The target is an SH3 domain-containing protein from Sphingomonadaceae.

Target sequence: MYKMFGIKRLGYYLSLLLAVVVFAMPQPSLAEVRNPPYWVSIAAGQARMRTGPGRSFPATWLYQRRDLPVRVLEIYPNWRKVEDPDGAKGWIQSNLLSEKRTAMVRGGVVAMREAPNPSAKILWRAAPGVIGRVTKCQSSYCEFDVLGKIGYVEIASLWGITPGEAID

Starting binder sequence: MKEIKMEKNGIEFTLVIDGDKEPIMVVTMDGEVLLFSDVEKVMEIKENVDDPEELKKAIMEFLKSS

Backbone model:
Amino acid sequence: MYKMFGIKRLGYYLSLLLAVVVFAMPQPSLAEVRNPPYWVSIAAGQARMRTGPGRSFPATWLYQRRDLPVRVLEIYPNWRKVEDPDGAKGWIQSNLLSEKRTAMVRGGVVAMREAPNPSAKILWRAAPGVIGRVTKCQSSYCEFDVLGKIGYVEIASLWGITPGEAID
Amino acid sequence: MKEIKMEKNGIEFTLVIDGDKEPIMVVTMDGEVLLFSDVEKVMEIKENVDDPEELKKAIMEFLKSS
Repeated sequence: MYKMFGIKRLGYYLSLLLAVVVFAMPQPSLAEVRNPPYWVSIAAGQARMRTGPGRSFPATWLYQRRDLPVRVLEIYPNWRKVEDPDGAKGWIQSNLLSEKRTAMVRGGVVAMREAPNPSAKILWRAAPGVIGRVTKCQSSYCEFDVLGKIGYVEIASLWGITPGEAID
Repeated sequence: MKEIKMEKNGIEFTLVIDGDKEPIMVVTMDGEVLLFSDVEKVMEIKENVDDPEELKKAIMEFLKSS
């Protein structure tokens, strides 16, 4: 009887210790929790786009533009296949990307307005290629923030927004 | 955030720098405020165009063509 009780107690402690270790172990991140396509931005001052999902693949572009919006097309562990505003596609390491929502002015000069309607006062005019943060989208307008210069911009003039998506 | 103001021929050029973010150029002329991402090109125009009306035209042409 002492063997059975002692062995069960020891085995119970080992099982509890294993269970505690499993619970204390960091859980793997769900790197593929979102289904493409979706929007991200370049978080780093430099980011290489590569022909495949690995450092051994040749680089095709070097991005030197923080907050550049890119569209995620495919997911691979630690890598994302993205499309840039010019239509270039390739693989960027996922730690060089941010969930921060940004957009780029495309197609022509855009008015940044005081309110989300076409009759509102124009505060700023932004050239194509200007990047801003997008914080609110409603009524075909988004609130657009270019280094603290804030106005409402038509979604149709931005690259980095899916029409009809909610941005809080 | 740091702003560097310059003026030429009644046109105000403000370089806006915020840490390691890409800078912008703010151009104020004729009651309008224009934002550019290509700071180097705007500086090139400013430095190389001396006539007041040609300077305004060159900035507006770059705004439309960019």

All structures and binding effects described here are computed predictions, not laboratory measurements.

Problem 1. Binder Leu35 rests against target Met112, Trp124, Ala126 and Val146, while Leu63, on the binder's second helix, touches target Val109 and Ala127. Is a gain, a loss or no change predicted from Leu35 to Met plus Leu63 to Met?

Solution. A gain, making this mutant the current lead. Met35 additionally reaches target Val130 and Lys149, and Met63 adds target Arg125 and Ala126. Longer, flexible side chains may cover this surface better, but neither change can be credited separately.

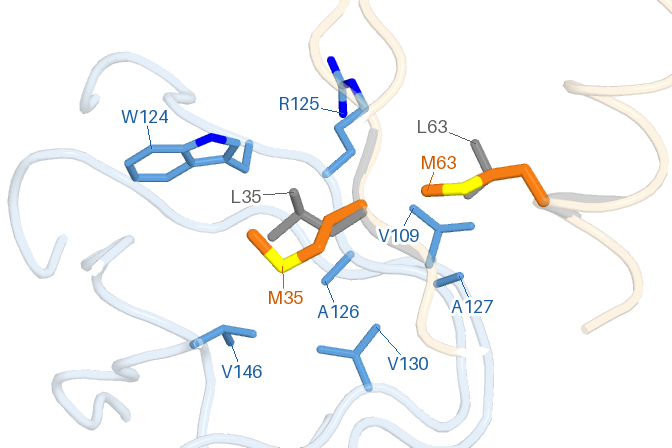
Leu35 to Met and Leu63 to Met, with old side chains gray, new ones orange, and target residues, including Val109, Trp124 and Arg125, blue. Dashes in these pictures mark polar contacts in a single prediction; some don't hold up in repeat predictions, and the text doesn't count them.

Problem 2. Binder Asp18, in a loop, only grazes target Leu147. Is Asp18 to Leu predicted to be deleterious to binding?

Solution. No, it is predicted to be neutral, and the current lead stays. Leu18 settles against Leu147, while binder Lys21 pairs with target Asp67 but also nears the positive target Lys100. These effects may cancel.

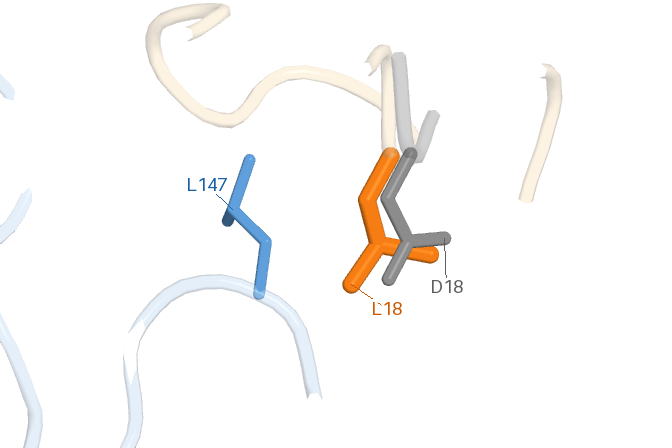
Asp18 to Leu beside target Leu147.

Problem 3. Val33, on the binder's fourth strand, touches target Trp124 and shares a backbone hydrogen bond with target Arg125. Predict the direction in which Val33 to Arg shifts affinity.

Solution. Upward; predicted affinity rises, and Arg33 joins the current lead. It keeps both contacts and adds a hydrogen bond to the backbone of target Leu123. Arginine probably suits this spot because its long stem can lie against tryptophan while its polar tip reaches the backbone.

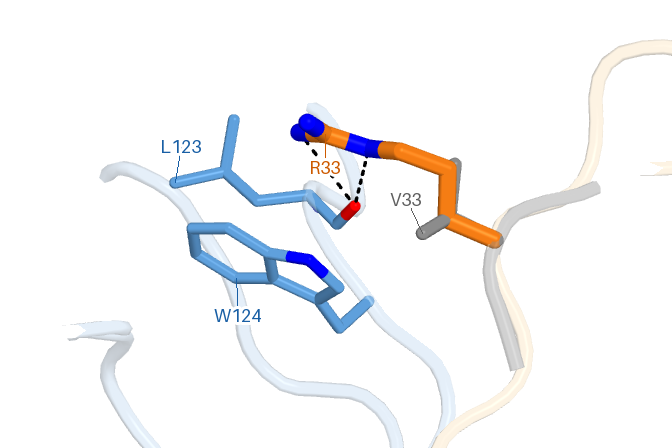
Val33 to Arg beside target Leu123 and Trp124.

Problem 4. Binder Glu32 forms a salt bridge with target Arg125, and binder Met35 occupies the patch around target Met112, Trp124 and Val146. Would a mutant with Glu32 to Gln and Met35 to Glu be expected to outbind the current lead?

Solution. Probably not; it is predicted to fall far short, and no reliable bound arrangement emerges. Removing a salt bridge and pushing a charge into a hydrophobic patch could each be responsible.

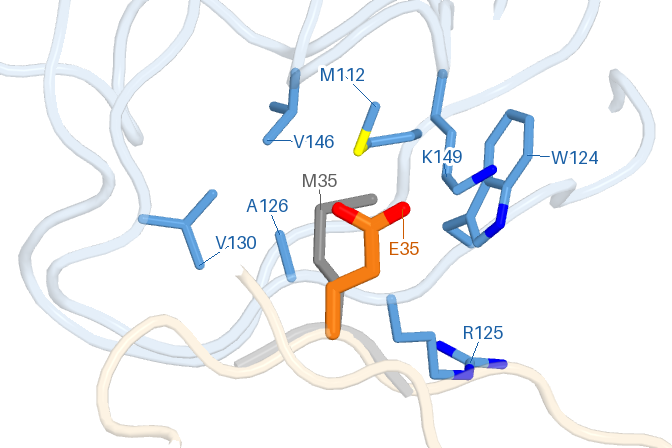
Met35 to Glu, laid onto the earlier pose, among target Met112, Trp124 and Val146.

Problem 5. Binder Glu32 pairs with target Arg125, and binder Arg33 bonds to the backbone of target Leu123. Should we expect a gain, a loss or no change from Glu32 to Arg with Arg33 to Pro?

Solution. A large predicted loss. Arg32 puts a positive charge near Arg125, and Pro33 gives up the Leu123 bond, though it retains the contact with target Trp124 and the backbone bond to Arg125. Repulsion and proline's poor fit in strands may both contribute.

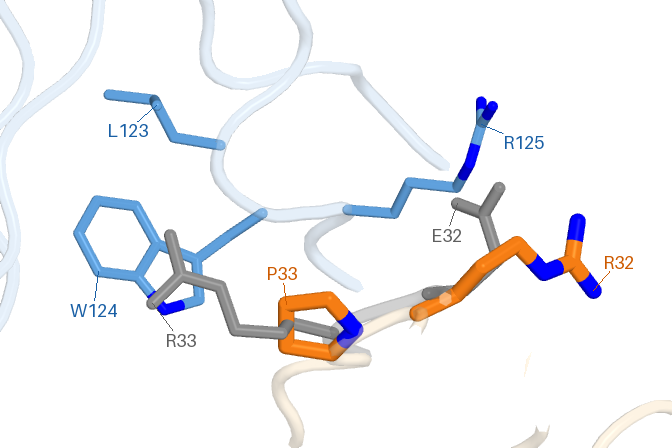
Glu32 to Arg and Arg33 to Pro opposite target Leu123, Trp124 and Arg125.

Problem 6. Val16, on the binder's second strand, touches target Leu147 and Lys149, and binder loop residue Asp20 forms a salt bridge with target Arg66. Are Val16 to Asp and Asp20 to Gln together deleterious to modelled binding?

Solution. Yes, deleterious. Asp16 trades its packing for a salt bridge with Lys149, and Gln20 has a backbone hydrogen bond to Arg66 in place of the charge pair. The new bridge apparently does not repay what is lost.

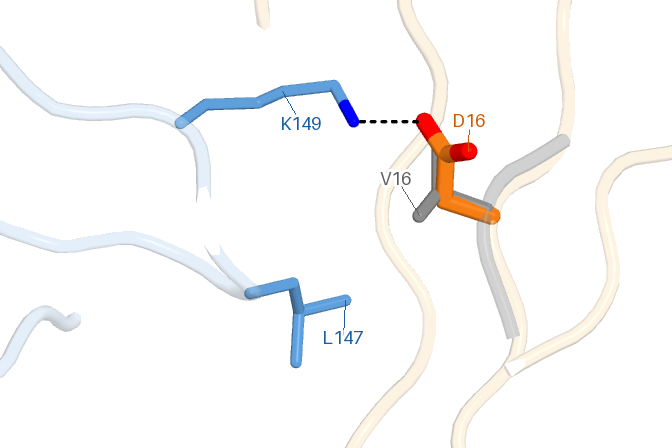
Val16 to Asp near target Leu147 and Lys149.

Problem 7. Binder Met35 sits in the target's hydrophobic patch, while Lys56, on the binder's second helix, has no lasting target contact. Predict how Met35 to Leu with Lys56 to Gln shifts affinity.

Solution. Upward; computed affinity rises, and both changes enter the current lead. Leu35 keeps methionine's contacts except target Val130. Elsewhere, binder Glu22 gains a salt bridge with target Arg65, and binder Asp20 a backbone hydrogen bond to target Arg66. The less flexible leucine may seat the strand better, or Gln56 may act indirectly. The return to leucine hints that Met63 drove the first gain.

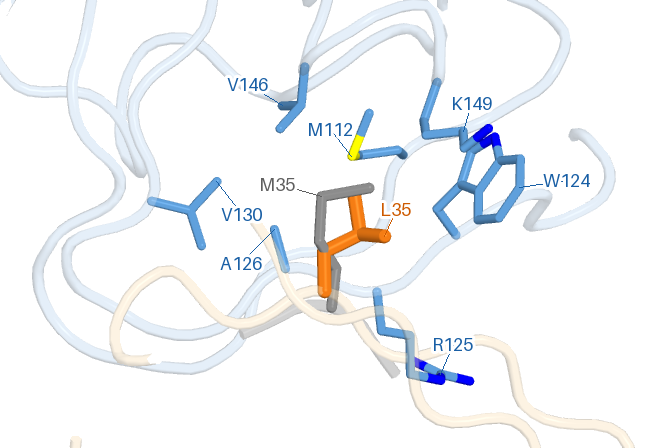
Met35 to Leu among target Met112, Trp124, Val130 and Val146.

Problem 8. Binder Arg33 bonds to target Leu123, and binder Met63 covers target Val109, Arg125, Ala126 and Ala127. If built, would a mutant with Arg33 to Lys and Met63 to Phe beat the current lead?

Solution. Probably not; its predicted binding is weaker. Lys33 keeps the charge but loses the Leu123 bond. Phe63 touches the same residues as methionine, yet binder Phe36 comes away from Ala127. The missing bond or the rigid ring could be the cost.

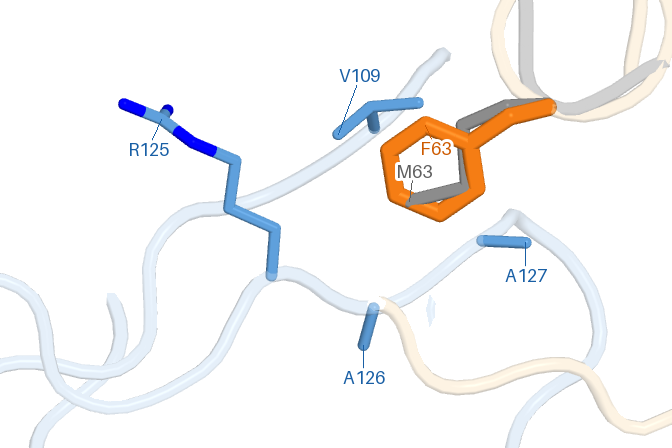
Met63 to Phe near target Val109, Arg125 and Ala127, with the old binder laid onto the new pose.

Problem 9. Binder Val16 leans on target Leu147, and binder Met63 stretches from target Val109 to Arg125. Gain, loss or no change in predicted binding from Val16 to Ile plus Met63 to Ile?

Solution. Loss. Ile16 finds no new partner, and Ile63 keeps only target Val109 and Ala127. The branched isoleucine probably lacks methionine's reach toward target Arg125 and Ala126, although an effect of Ile16 cannot be excluded.

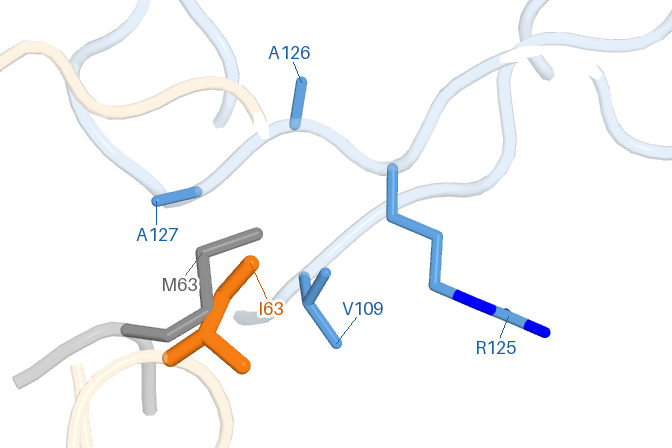
Met63 to Ile beside target Val109, Arg125, Ala126 and Ala127.

Problem 10. Val26, on the binder's third strand, brushes target Trp124 and Lys149, and binder Arg33 contacts target Leu123 through Arg125. Is Val26 to Trp with Arg33 to Asn expected to harm binding?

Solution. Yes, the predicted harm is severe. Trp26 presses against Trp124 and Lys149, and Asn33 preserves arginine's contacts, so the local interactions do not explain the result. Contacts shift around binder Asp20 and Lys21, suggesting that the bulky ring may displace the binder.

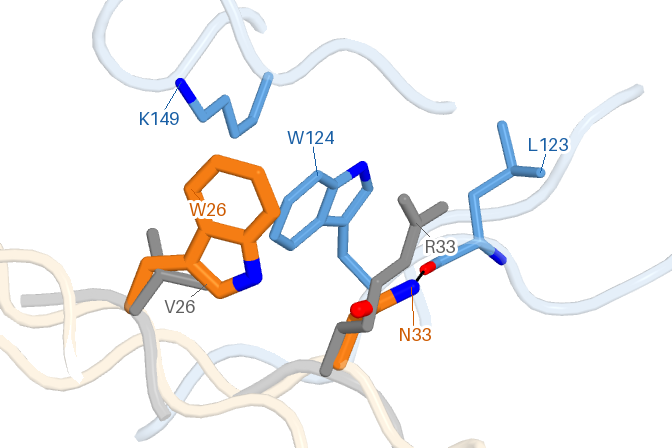
Val26 to Trp and Arg33 to Asn near target Leu123, Trp124 and Lys149.

Problem 11. Binder Arg33 reaches the backbone of target Leu123, and the binder's terminal Ser66 skims target Ala127 and Pro128. Predict which way Arg33 to Ile with Ser66 to Gln moves affinity.

Solution. Downward; expected affinity drops sharply. Gln66 rests on Pro128, but Ile33 has no polar group to offer Leu123, and binder Asp20 loses its backbone bond to target Arg66. This fits a role for arginine's tip without isolating it.

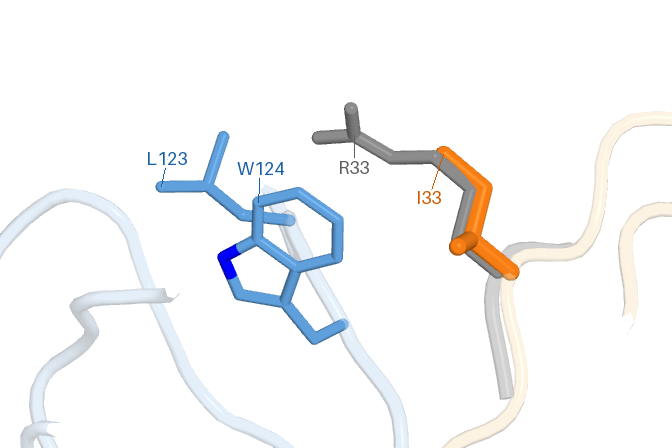
Arg33 to Ile beside target Leu123 and Trp124.

Problem 12. Binder Asp20 pairs with target Arg66, and binder Leu35 nestles among target Met112, Trp124 and Val146. Would Asp20 to Tyr with Leu35 to Phe beat the current lead in predicted binding?

Solution. Probably not; it falls far short, with no trustworthy placement on the target. Phenylalanine may be too bulky for a patch that accepts leucine and methionine, and tyrosine cannot sustain the salt bridge. Either could matter.

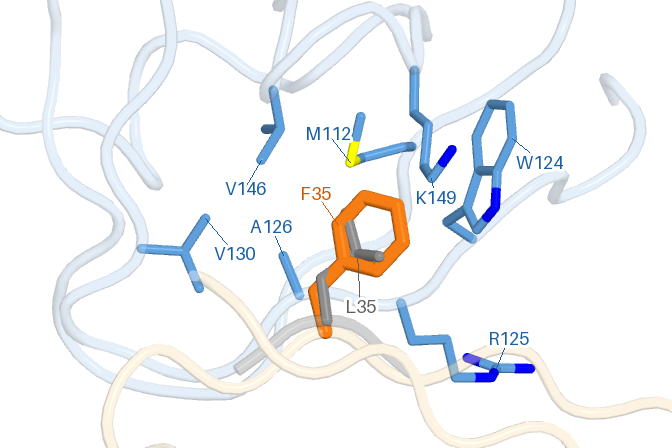
Leu35 to Phe among target Met112, Trp124, Ala126 and Val146.

Problem 13. Glu3, on the binder's first strand, forms a salt bridge with target Lys149, and binder Phe36 lies against target Ala127. Is the prediction for Glu3 to Val with Phe36 to Met a gain, a loss or no change?

Solution. A large loss. Val3 makes no lasting contact, and Met36 meets a different target stretch, Ala59 through Leu62, with a backbone bond to Thr60. This suggests that the pair unsettles the original binding arrangement.

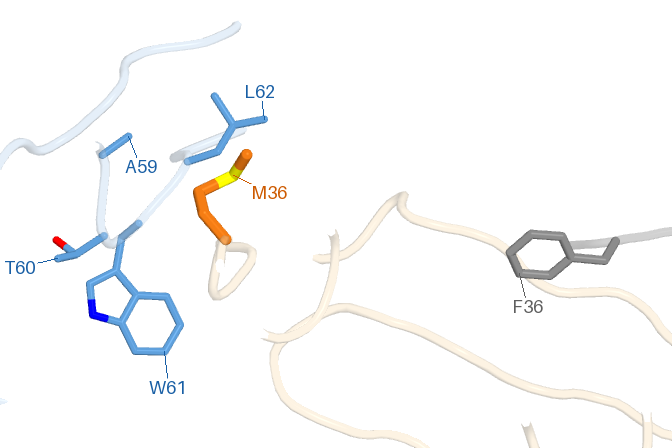
Phe36 to Met near target Ala59 through Leu62, with the old binder laid onto the new pose.

Problem 14. Binder Met1 lightly touches target Leu147, and binder Glu32 lies along target Arg125 in a salt bridge. Is Met1 to Ile with Glu32 to Tyr deleterious to computed binding?

Solution. Yes, deleterious. Ile1 remains peripheral, while Tyr32 still rests against Arg125 but cannot pair with its charge. The lost bridge is the likelier cause.

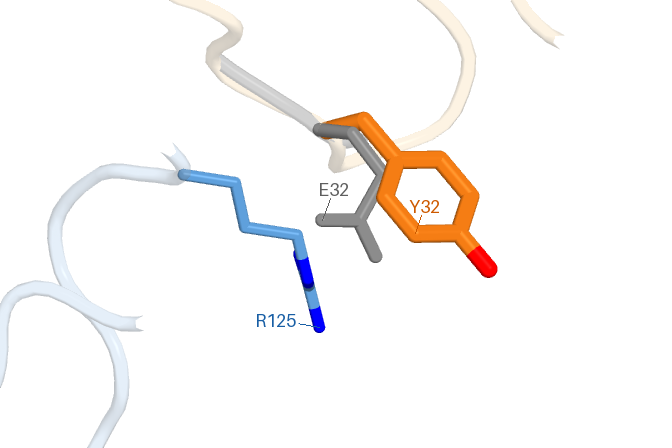
Glu32 to Tyr beside target Arg125.

Problem 15. Ile24, on the binder's third strand, contacts target Val146 and Leu147. Predict the direction in which Ile24 to Leu shifts affinity.

Solution. Neither direction; predicted affinity is about the same, and the current lead keeps Ile24. Leu24 touches both residues, so this spot seems to accept either shape of medium-sized hydrophobic side chain. Binder Asp20 loses its backbone bond to target Arg66, apparently at little cost.

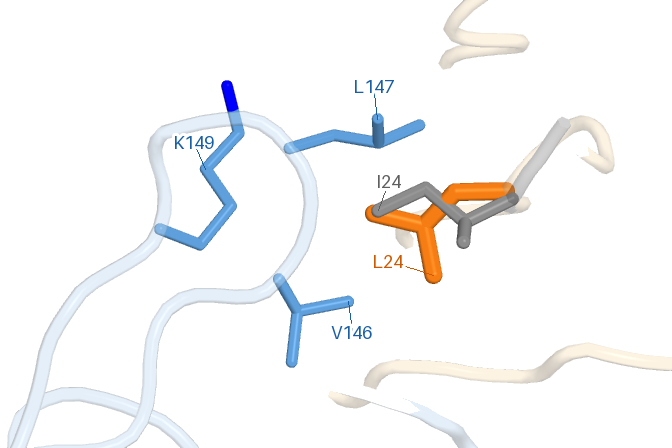
Ile24 to Leu near target Val146, Leu147 and Lys149.

Problem 16. Binder Glu3 pairs with target Lys149. Assuming the Glu3 to Ser mutant were built, would it beat the current lead?

Solution. Probably not; they are predicted to bind about evenly, so Glu3 stays. Ser3 has no stable target contact, which suggests that this bridge is dispensable, perhaps because water competes for it. The loss in Problem 13 therefore more likely reflects Met36, or valine itself at position 3.

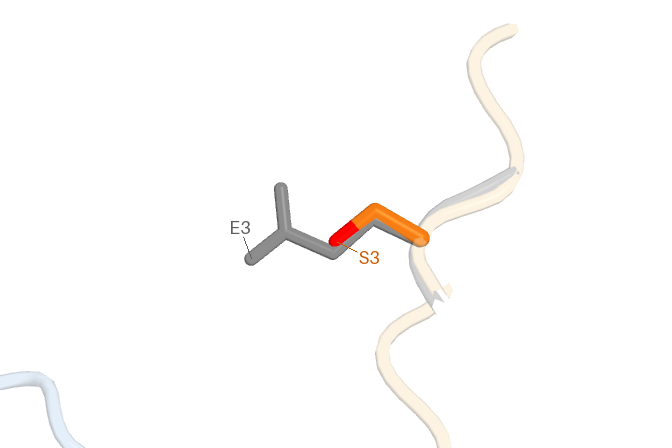
Glu3 to Ser, with the old binder laid onto the new pose and no target residue near enough to draw.

Problem 17. Binder Val16 touches target Leu147, and binder Met63 covers target Val109 and Arg125 through Ala127. Gain, loss or no change in modelled binding from Val16 to Met plus Met63 to Glu?

Solution. Loss. Met16 adds target Lys149, but Glu63 holds only Val109 and forms no salt bridge with Arg125. A charged group probably suits this alanine-lined surface poorly, though the two changes are not separated.

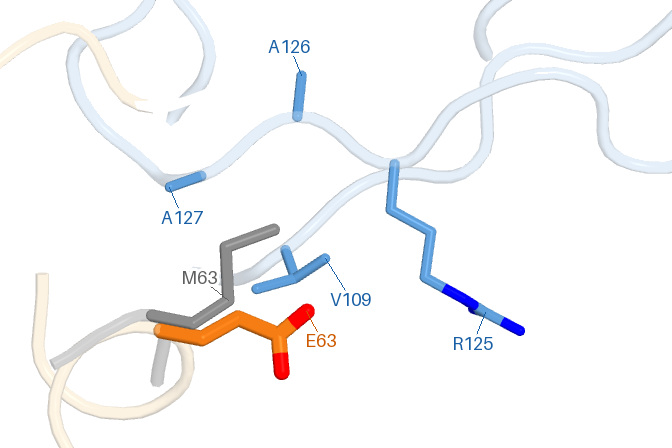
Met63 to Glu near target Val109, Arg125, Ala126 and Ala127.

Problem 18. Binder Glu32 both touches target Arg125 and pairs with its charge. Is Glu32 to Gln alone predicted to be deleterious to binding?

Solution. Yes, strongly. The modelled binder sits differently, with Gln32 hydrogen-bonding to target Arg65 and the backbone of target Ile131, and touching target Val130 and Ile131. Glutamine is nearly glutamate's size, so the charge probably helps fix the binder's position, although the milder loss with Tyr32 suggests that packing can partly stand in. This change could account for Problem 4 without any contribution from Glu35.

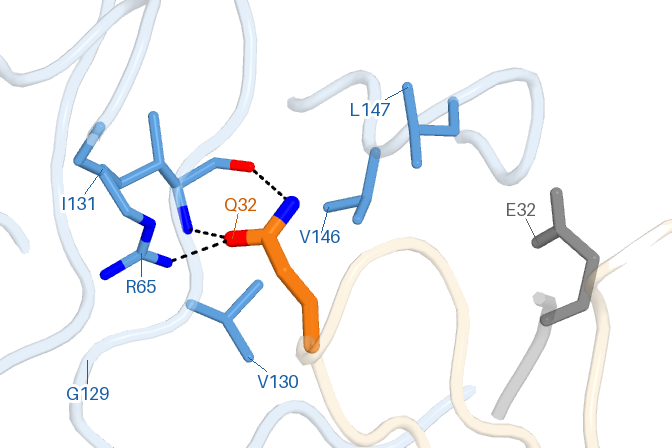
Glu32 to Gln near target Arg65, Val130 and Ile131, with the old binder laid onto the new pose.

The best design is the mutant from Problem 7, predicted to bind far better than the start. It carries Val33 to Arg, Lys56 to Gln and Leu63 to Met.

Final binder sequence: MKEIKMEKNGIEFTLVIDGDKEPIMVVTMDGERLLFSDVEKVMEIKENVDDPEELQKAIMEFMKSS

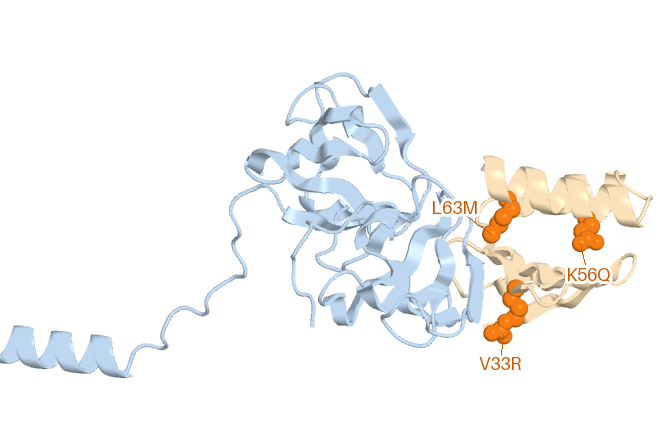
The final complex, with the target pale blue, the binder pale orange and side chains that differ from the start as orange spheres.

The predictions favor a binder whose fourth strand pairs its backbone with target Arg125 and Ala127. The clearest side-chain preferences are glutamate at binder position 32, opposite Arg125, and arginine at 33, lying on target Trp124 and reaching target Leu123. Paired changes suggest leucine at 35 for the hydrophobic patch, phenylalanine at 36 and a flexible methionine at 63. They also support valine at 16 against target Leu147 and aspartate at 20 against target Arg66. Position 24 accepts isoleucine or leucine, and position 3 can do without its charge.

Above all, the predictions disfavor removing the negative charge at binder position 32. Less certainly, because those changes came in pairs, they disfavor replacing Arg33, placing acids at the nonpolar contacts of positions 16 and 63, and introducing large rings at 26 or 35.